The surface covered by this binder consisted of a helical stretch rich in hydrophobic side chains, together with neighboring loops that offered an aromatic ring and backbone groups for hydrogen bonding. It belonged to a PEGA domain-containing protein from Micrococcales, and the sequence used may be just one domain of that protein.

The target sequence: MTTTIVMTVKAHWMNWWLLRPMTRPYVLIDGVEYKADWRTPVHIDVDSGTHEISAGIRYRGFTSLLGVRAVSVHVDAGQTVRLLARNGLFNHEPFYVTAAPAT

The starting design, an 89-residue minibinder: GLYYFANFDMTLTEKDGDVTGEAKQISPPKKLSKKEYKKKKKEVEKKSSKLSRKMAKKWRKAYAEAEGLKPSQVEIVLSDDGQLLTNIN

This is the structural model for those sequences.
Amino acid sequence: MTTTIVMTVKAHWMNWWLLRPMTRPYVLIDGVEYKADWRTPVHIDVDSGTHEISAGIRYRGFTSLLGVRAVSVHVDAGQTVRLLARNGLFNHEPFYVTAAPAT
Amino acid sequence: GLYYFANFDMTLTEKDGDVTGEAKQISPPKKLSKKEYKKKKKEVEKKSSKLSRKMAKKWRKAYAEAEGLKPSQVEIVLSDDGQLLTNIN
Repeated sequence: MTTTIVMTVKAHWMNWWLLRPMTRPYVLIDGVEYKADWRTPVHIDVDSGTHEISAGIRYRGFTSLLGVRAVSVHVDAGQTVRLLARNGLFNHEPFYVTAAPAT
Repeated sequence: GLYYFANFDMTLTEKDGDVTGEAKQISPPKKLSKKEYKKKKKEVEKKSSKLSRKMAKKWRKAYAEAEGLKPSQVEIVLSDDGQLLTNIN
């Protein structure tokens, strides 16, 4: 029995042209960064309980992690929680984390 | 071929001959026509320094590698105030 967060990071369609080649997305759980690939689910085993979850990006050659806005998500033991992070249209908007539909 | 513009609020630093940066993306990237690109390129190049040109070279290499392109297929022009132009051939 495993407790898992499955998170997909997507870019706004208007930004996709630049973000796909110039950036790498990351998933953050309790401040720990996990490298991601755009539009590809990242599977992360976690303890049961409440976790701080967010997503962000880095432009290549830059150290800044951009667009981070954490939300609290409660995960029950043995649960798989599916999440989607999507950035807004404008660069001041963070990645918004919401429940993902079942696959 | 493909011409894009984006504008960043950025700061560039050089240490030990390597350039790094911090940036906030200020505007969404937008596609330009060839005519718009040529005009904008002249404006952006006027605001380029050694440091912004060094970062542009670093980004060209990274872009080409990520996309499976030769570096000669990618043009990147960057100004000190964060105006970014790309041309993908």

All structures and outcomes here were computed, so every verdict on binding describes the quality of a predicted interface, with no experiment behind it.

In the starting model, binder residues Met10, Ala23, Met55 and Trp59 gathered around target Phe62. The binder's second strand made hydrogen bonds with target Thr63 and Ser64, while its second helix lay against target Arg20, Pro21 and Met22. At each step, a script introduced mutations into the baseline, meaning the best design so far, and they were carried forward only if the variant improved on it.

The first step, Glu22Asp + Pro29Phe, was predicted to be neutral. On the binder's second strand, Glu22 had only grazed the target, whereas the shorter aspartate formed a hydrogen bond with target Ser64. In a binder loop, Pro29 had brushed target Met14 and Asn15, and the phenylalanine rested against target Asn15, Trp17 and Leu18. These added contacts brought no net gain, and neither mutation was kept.

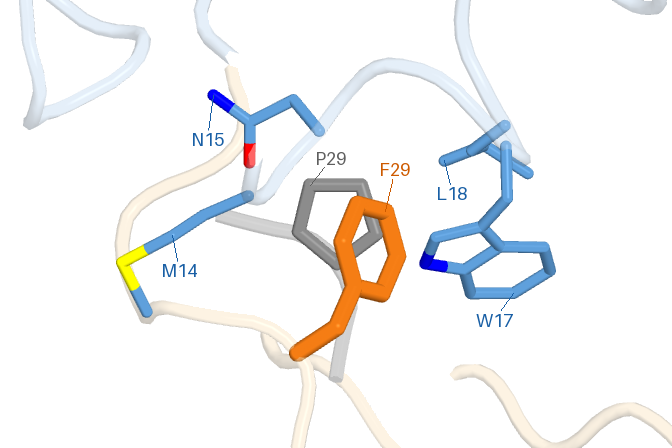
Pro29Phe beside target Met14, Asn15, Trp17 and Leu18, with the old side chain in gray, the new one in orange and target residues in blue. Each close-up shows one of several predicted models, with close polar atoms joined by dashes; the text follows the consensus of the predictions, so the two can differ.

For Tyr63Asp, the predicted effect was negative. The tyrosine, on the binder's second helix, had covered target Pro21 and Met22, and with aspartate the binder could not be placed reliably. A short, charged side chain was probably a poor partner for that nonpolar patch.

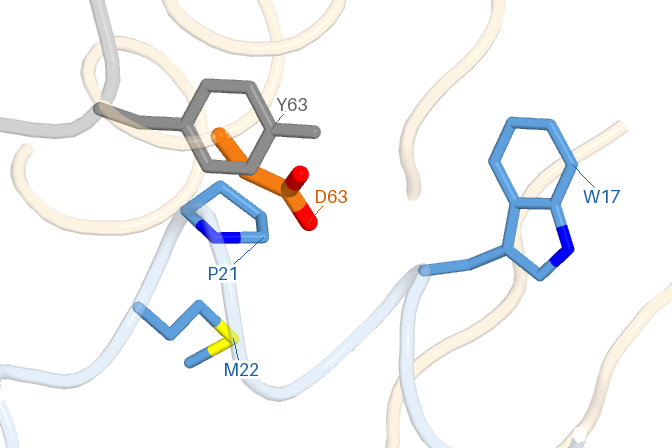
Tyr63Asp with target Trp17, Pro21 and Met22.

Thr86Ile left the prediction essentially unchanged. On the binder's fourth strand, threonine had made no lasting contact, and isoleucine only just reached target Trp17 and Leu18. It presumably buried too little surface to matter, and the baseline stayed as it was.

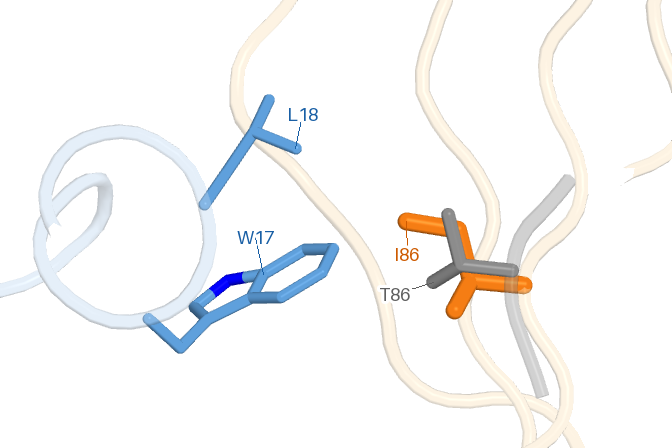
Thr86Ile near target Trp17 and Leu18.

Tyr4Phe + Ala23Arg was predicted to be deleterious. Binder Tyr4, on the first strand, had leaned on target Trp17, while binder Ala23 had touched target Phe62 and bonded through its backbone to target Ser64. The variant gave no trustworthy model of the complex. Arginine may have crowded the target loop, although its effect could not be separated from the loss of the tyrosine hydroxyl.

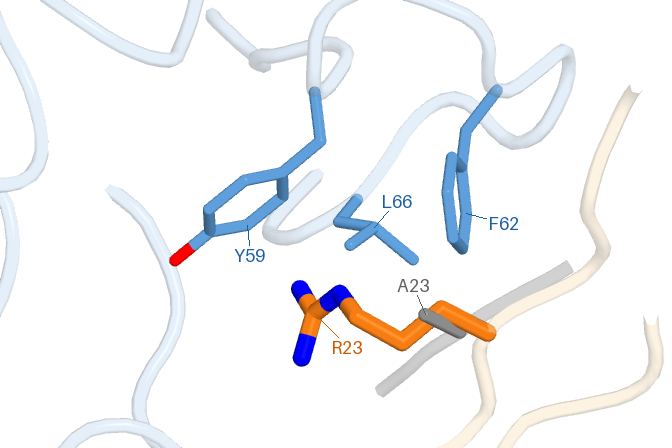
Ala23Arg among target Tyr59, Phe62 and Leu66.

Trp59Met + Tyr63Ile, both on the second helix, had a positive predicted effect and became the baseline. Binder Trp59 had contacted target Met22 and Phe62 and hydrogen-bonded to the backbone of target Arg60; methionine retained only Phe62. Isoleucine preserved the tyrosine's contacts with target Pro21 and Met22 and added Arg60. Elsewhere, binder Tyr4 reached target Leu18, binder Thr86 reached target Met22, and binder Gly21 gained further hydrogen bonding to target Thr63. The smaller side chains may have let the whole binder settle closer.

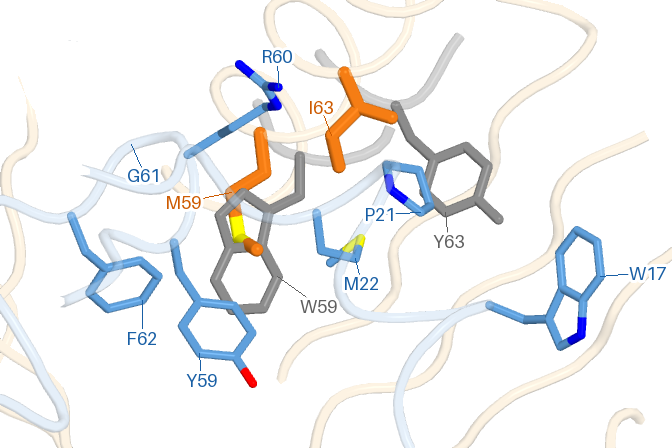
Trp59Met + Tyr63Ile with target Trp17, Pro21, Met22, Tyr59, Arg60, Gly61 and Phe62.

The predicted effect of Glu67Phe was negative. This glutamate on the second helix had formed a salt bridge with target Arg20 and touched target Pro21. Phenylalanine lay against both but could not pair with the arginine's charge, which probably explained the decline. Binder Ala62 also lost contact with target Arg60.

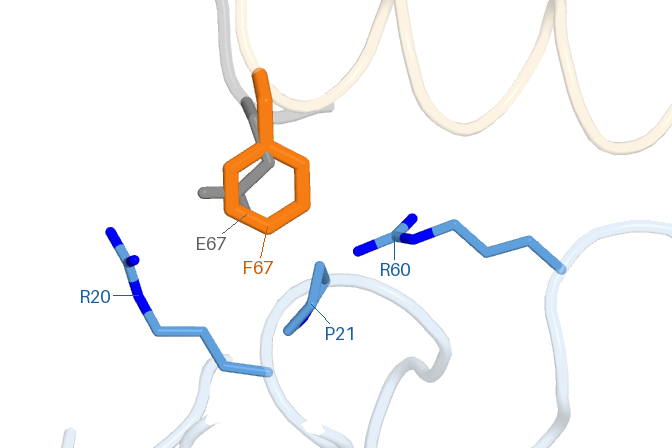
Glu67Phe alongside target Arg20, Pro21 and Arg60.

Gly21Arg was predicted to be strongly deleterious. The glycine, on the second strand, had bonded backbone to backbone with target Thr63, and no dependable binding geometry emerged without it. Having no side chain, glycine lets main chains approach closely, and arginine plausibly blocked that approach.

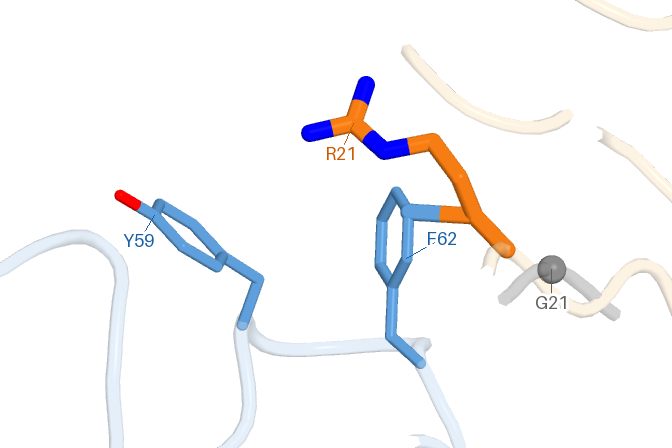
Gly21Arg near target Tyr59 and Phe62.

Ile63Tyr, which restored the starting residue, had a negative predicted effect. Tyrosine still covered target Pro21 and Met22 but no longer met Arg60. Binder Gln25 gained target His92 and binder Met59 gained target Met22, yet binder Tyr4, Ala66 and Thr86 parted from target Leu18, Arg60 and Met22, respectively. This step isolated binder position 63: with Met59 present, the predictions preferred isoleucine, perhaps because its compact shape allowed a closer fit.

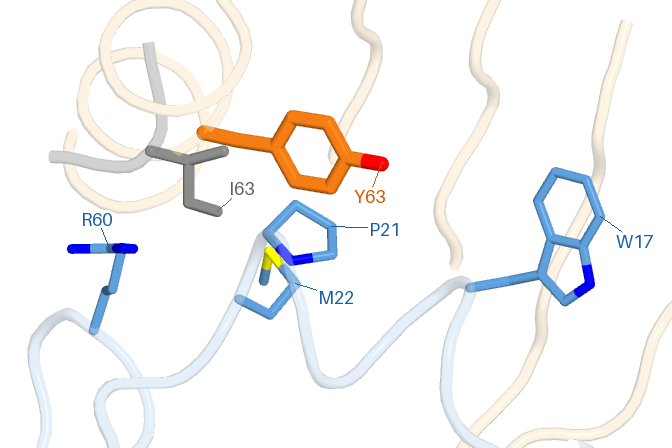
Ile63Tyr with target Trp17, Pro21, Met22 and Arg60.

With Gly21Thr + Ile63Trp, the predicted effect was sharply negative. The replaced residues had supplied backbone bonds to target Thr63 and packing against target Pro21, Met22 and Arg60, and the variant's placement was uncertain. Both mutations added bulk where space appeared limited, so either could have been responsible.

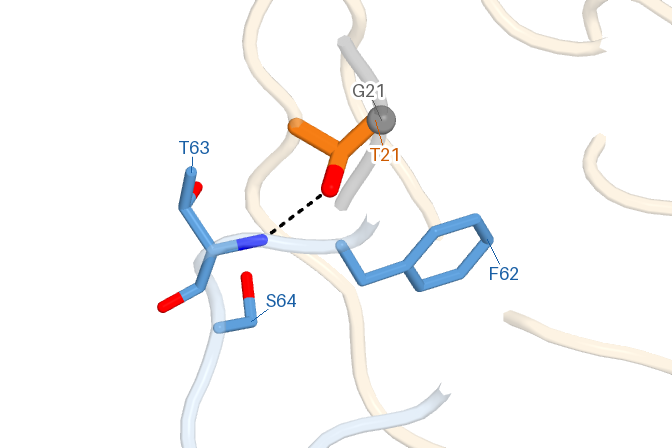
Gly21Thr beside target Phe62, Thr63 and Ser64.

Met55Pro was predicted to be highly deleterious. The methionine had extended from the second helix onto target Gly61 and Phe62; the proline variant had no convincing position on the target. Proline lacks both methionine's reach and the amide hydrogen used in helical hydrogen bonds, so it may have damaged the contact and its supporting helix together.

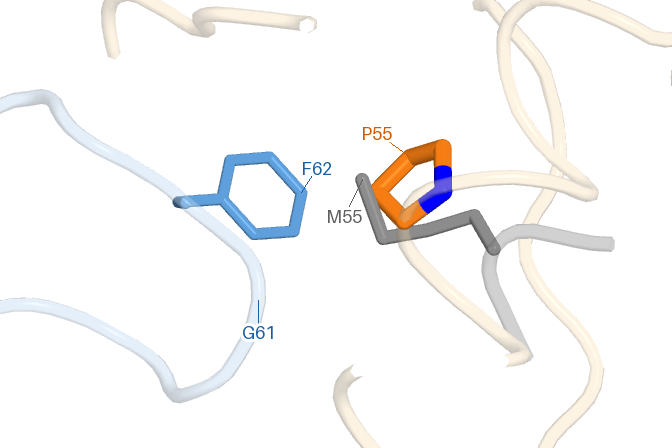
Met55Pro with target Gly61 and Phe62.

Glu67Met had a negative predicted effect. Methionine kept the contact with target Pro21 but gave up the salt bridge to target Arg20, and binder Ile63 slipped away from target Arg60. An aromatic ring and a flexible nonpolar chain had now both fallen short here, suggesting that glutamate's charge was what mattered.

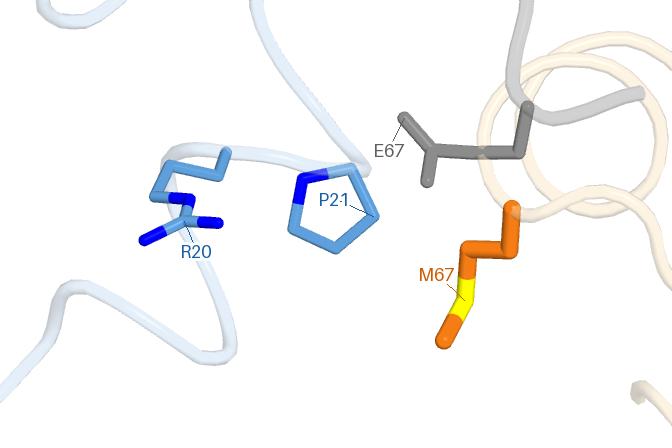
Glu67Met next to target Arg20 and Pro21.

Pro29Phe, this time alone, was predicted to be beneficial and entered the baseline. Proline had by now been resting on target Leu18. Phenylalanine spread across target Leu18, Met22, Tyr59 and Asn91, and its backbone hydrogen-bonded to Asn91. Binder Gln25 picked up target His92, while binder Tyr4 lost target Trp17. The ring seemed to fill a largely hydrophobic space. In the first step it had sat differently and brought no gain, possibly because of the accompanying Glu22Asp or the bulkier residues then on the second helix.

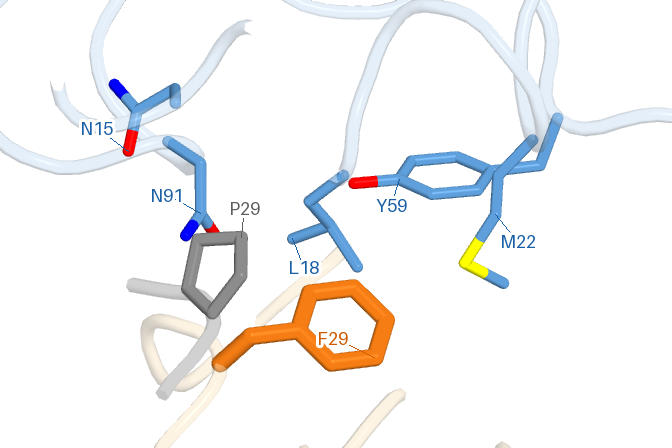
Pro29Phe among target Asn15, Leu18, Met22, Tyr59 and Asn91.

Ala62Gly was predicted to be neutral and was not retained. The alanine, on the second helix, had pressed against target Arg60, which glycine scarcely reached. Binder Ile63 and Ala66 also lost touch with that arginine, implying that packing there contributed little.

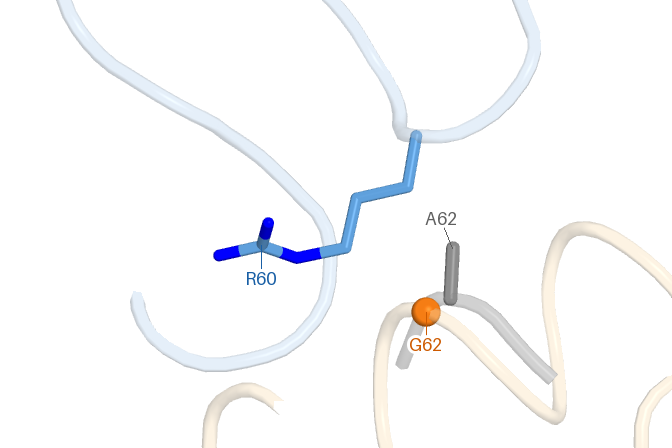
Ala62Gly beside target Arg60.

For Met55Leu, the predicted effect was negative. Leucine met target Gly61 and Phe62 just as methionine had, and binder Phe8 and Thr20 even gained contacts with target Phe62 and Thr63, respectively. The contacts did not explain this result, although unbranched methionine may have followed the loop's shape better.

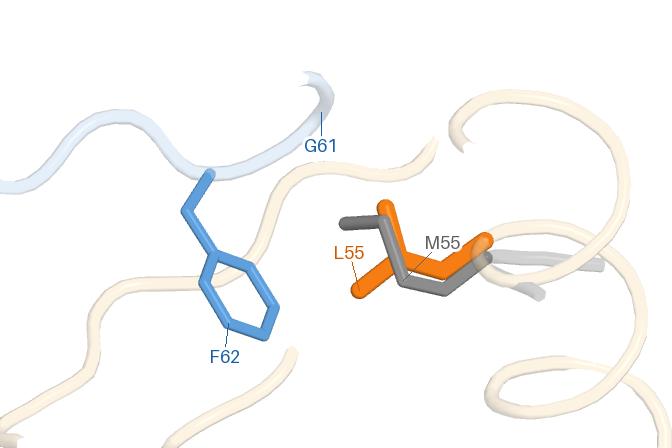
Met55Leu with target Gly61 and Phe62.

Ala6Leu + Ala62Gly was predicted to be beneficial, and both mutations were carried forward. On the binder's first strand, Ala6 had lacked a stable partner, whereas leucine reached target Leu18 and Tyr59. Binder Gly62 again only skimmed target Arg60, and binder Phe29 exchanged target Met22 and Tyr59 for Asn15. Because Ala62Gly alone had been neutral on the same baseline, the leucine's hydrophobic packing was the likelier source of the gain.

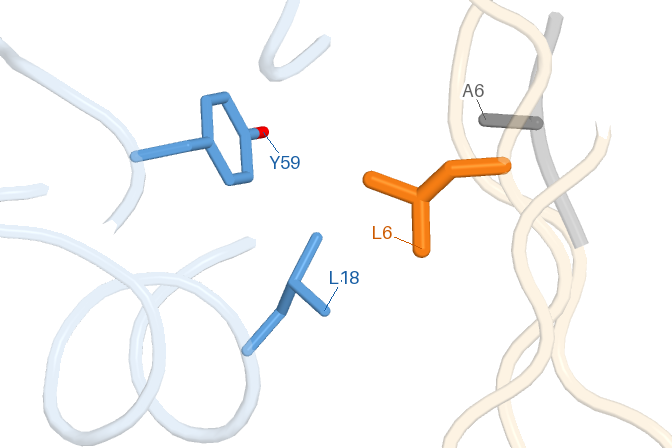
Ala6Leu near target Leu18 and Tyr59.

The predicted effect of Ala23Thr was positive, making it the new baseline. Like alanine, threonine touched target Phe62 and bonded through its backbone to target Ser64. The differences lay around it: binder Phe8 and Leu12 closed onto target Phe62, and binder Gly21 added a main-chain hydrogen bond with target Gly61. Meanwhile, binder Leu6 left target Tyr59, and binder Gln25 lost hydrogen bonds to target Tyr59 and Asn91. Threonine branches close to the backbone and favors strands, so it may have steadied the second strand against the target loop.

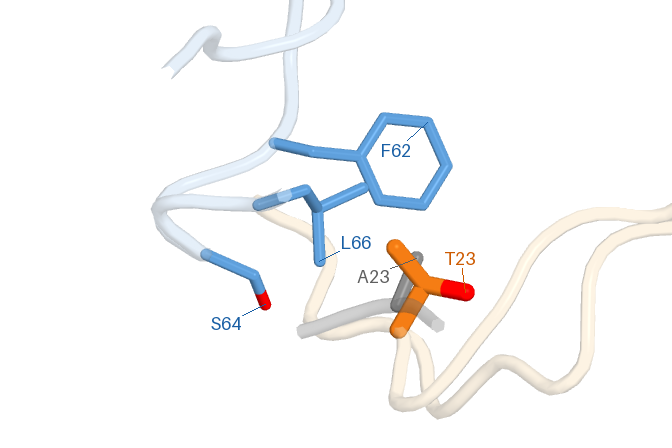
Ala23Thr with target Phe62, Ser64 and Leu66.

Leu12Glu + Met59Arg was predicted to be severely deleterious. Binder Leu12 and Met59 had contacted target Phe62 from the first strand and second helix, and the variant could not be positioned with any certainty. Burying charges around a nonpolar ring was probably costly, though the share of each mutation remained unknown.

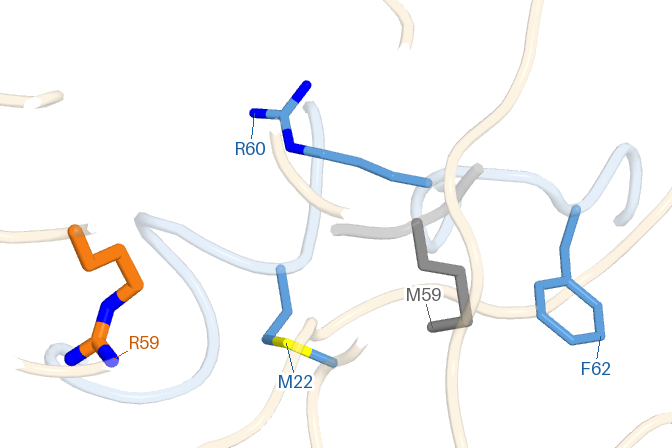
Met59Arg, with the variant laid onto the earlier design's pose, near target Met22, Arg60 and Phe62.

Pro28Lys + Met55Ala had a large negative predicted effect. Binder Pro28 had rested on target His92, and binder Met55 on target Gly61 and Phe62; no reliable arrangement was found after their replacement. Lysine may have loosened the binder loop, alanine may have left a cavity, or both.

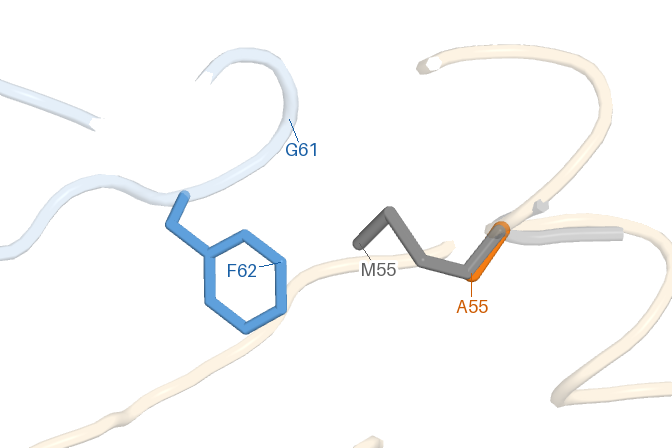
Met55Ala, with the variant superimposed on the earlier design's pose, beside target Gly61 and Phe62.

Pro28Phe + Lys47Asp was predicted to be deleterious. Phenylalanine gave up proline's contact with target His92 and only brushed target Asn91, while binder position 47, on the first helix, had no persistent contact before or after. Binder Ser27 and Phe29 lost their backbone bonds to target Asn91, and binder Ile26 left target Leu66. New contacts, from binder Tyr4 to target Met22 and from binder Phe29 and Lys31 to target Trp17, did not compensate. The pattern suggested a displaced binder loop, though an effect of Lys47Asp could not be excluded.

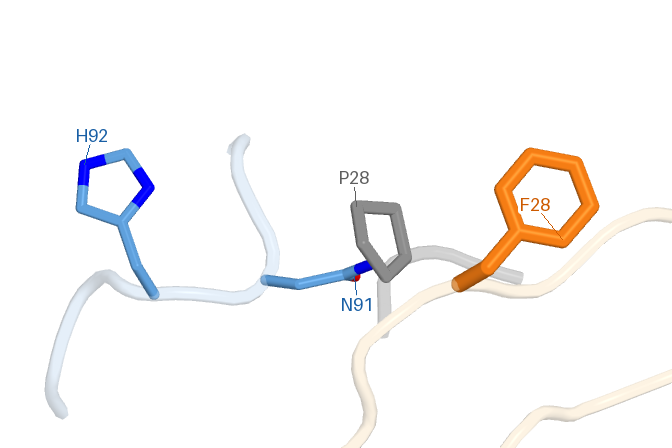
Pro28Phe near target Asn91 and His92.

The best design overall was therefore the one carrying Ala6Leu + Ala23Thr + Pro29Phe + Trp59Met + Ala62Gly + Tyr63Ile. It was predicted to be far better than the starting design, and its interface was modelled with confidence.

Its sequence: GLYYFLNFDMTLTEKDGDVTGETKQISPFKKLSKKEYKKKKKEVEKKSSKLSRKMAKKMRKGIAEAEGLKPSQVEIVLSDDGQLLTNIN

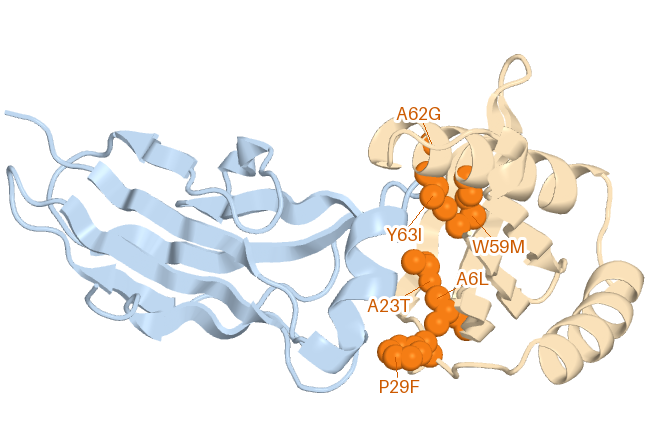
The whole final complex, with the target in pale blue, the binder in pale orange and the side chains that differ from the start as orange spheres.

Taken together, the predictions favored a binder that enclosed target Phe62 in uncharged, mostly hydrophobic side chains, here Phe8, Met10, Leu12, Thr23, Met55 and Met59. At binder position 55, methionine was preferred even to leucine. The second strand did best running close to the target loop, with glycine at position 21 bonding to the backbone of target Gly61 and Thr63, and threonine at position 23.

Over the target's helical stretch, the predictions favored hydrophobic reach toward target Leu18 from binder Leu6 and Phe29, a compact isoleucine at binder position 63 against target Pro21 and Met22, and a negative charge at binder position 67 opposite target Arg20. They also favored keeping binder Pro28 against target His92, with the adjoining backbone bonded to target Asn91, while packing on target Arg60 appeared dispensable. They argued against charges around target Phe62, bulk at binder position 21, proline at position 55, aspartate or large rings at position 63, and any exchange of the salt bridge for nonpolar contact alone.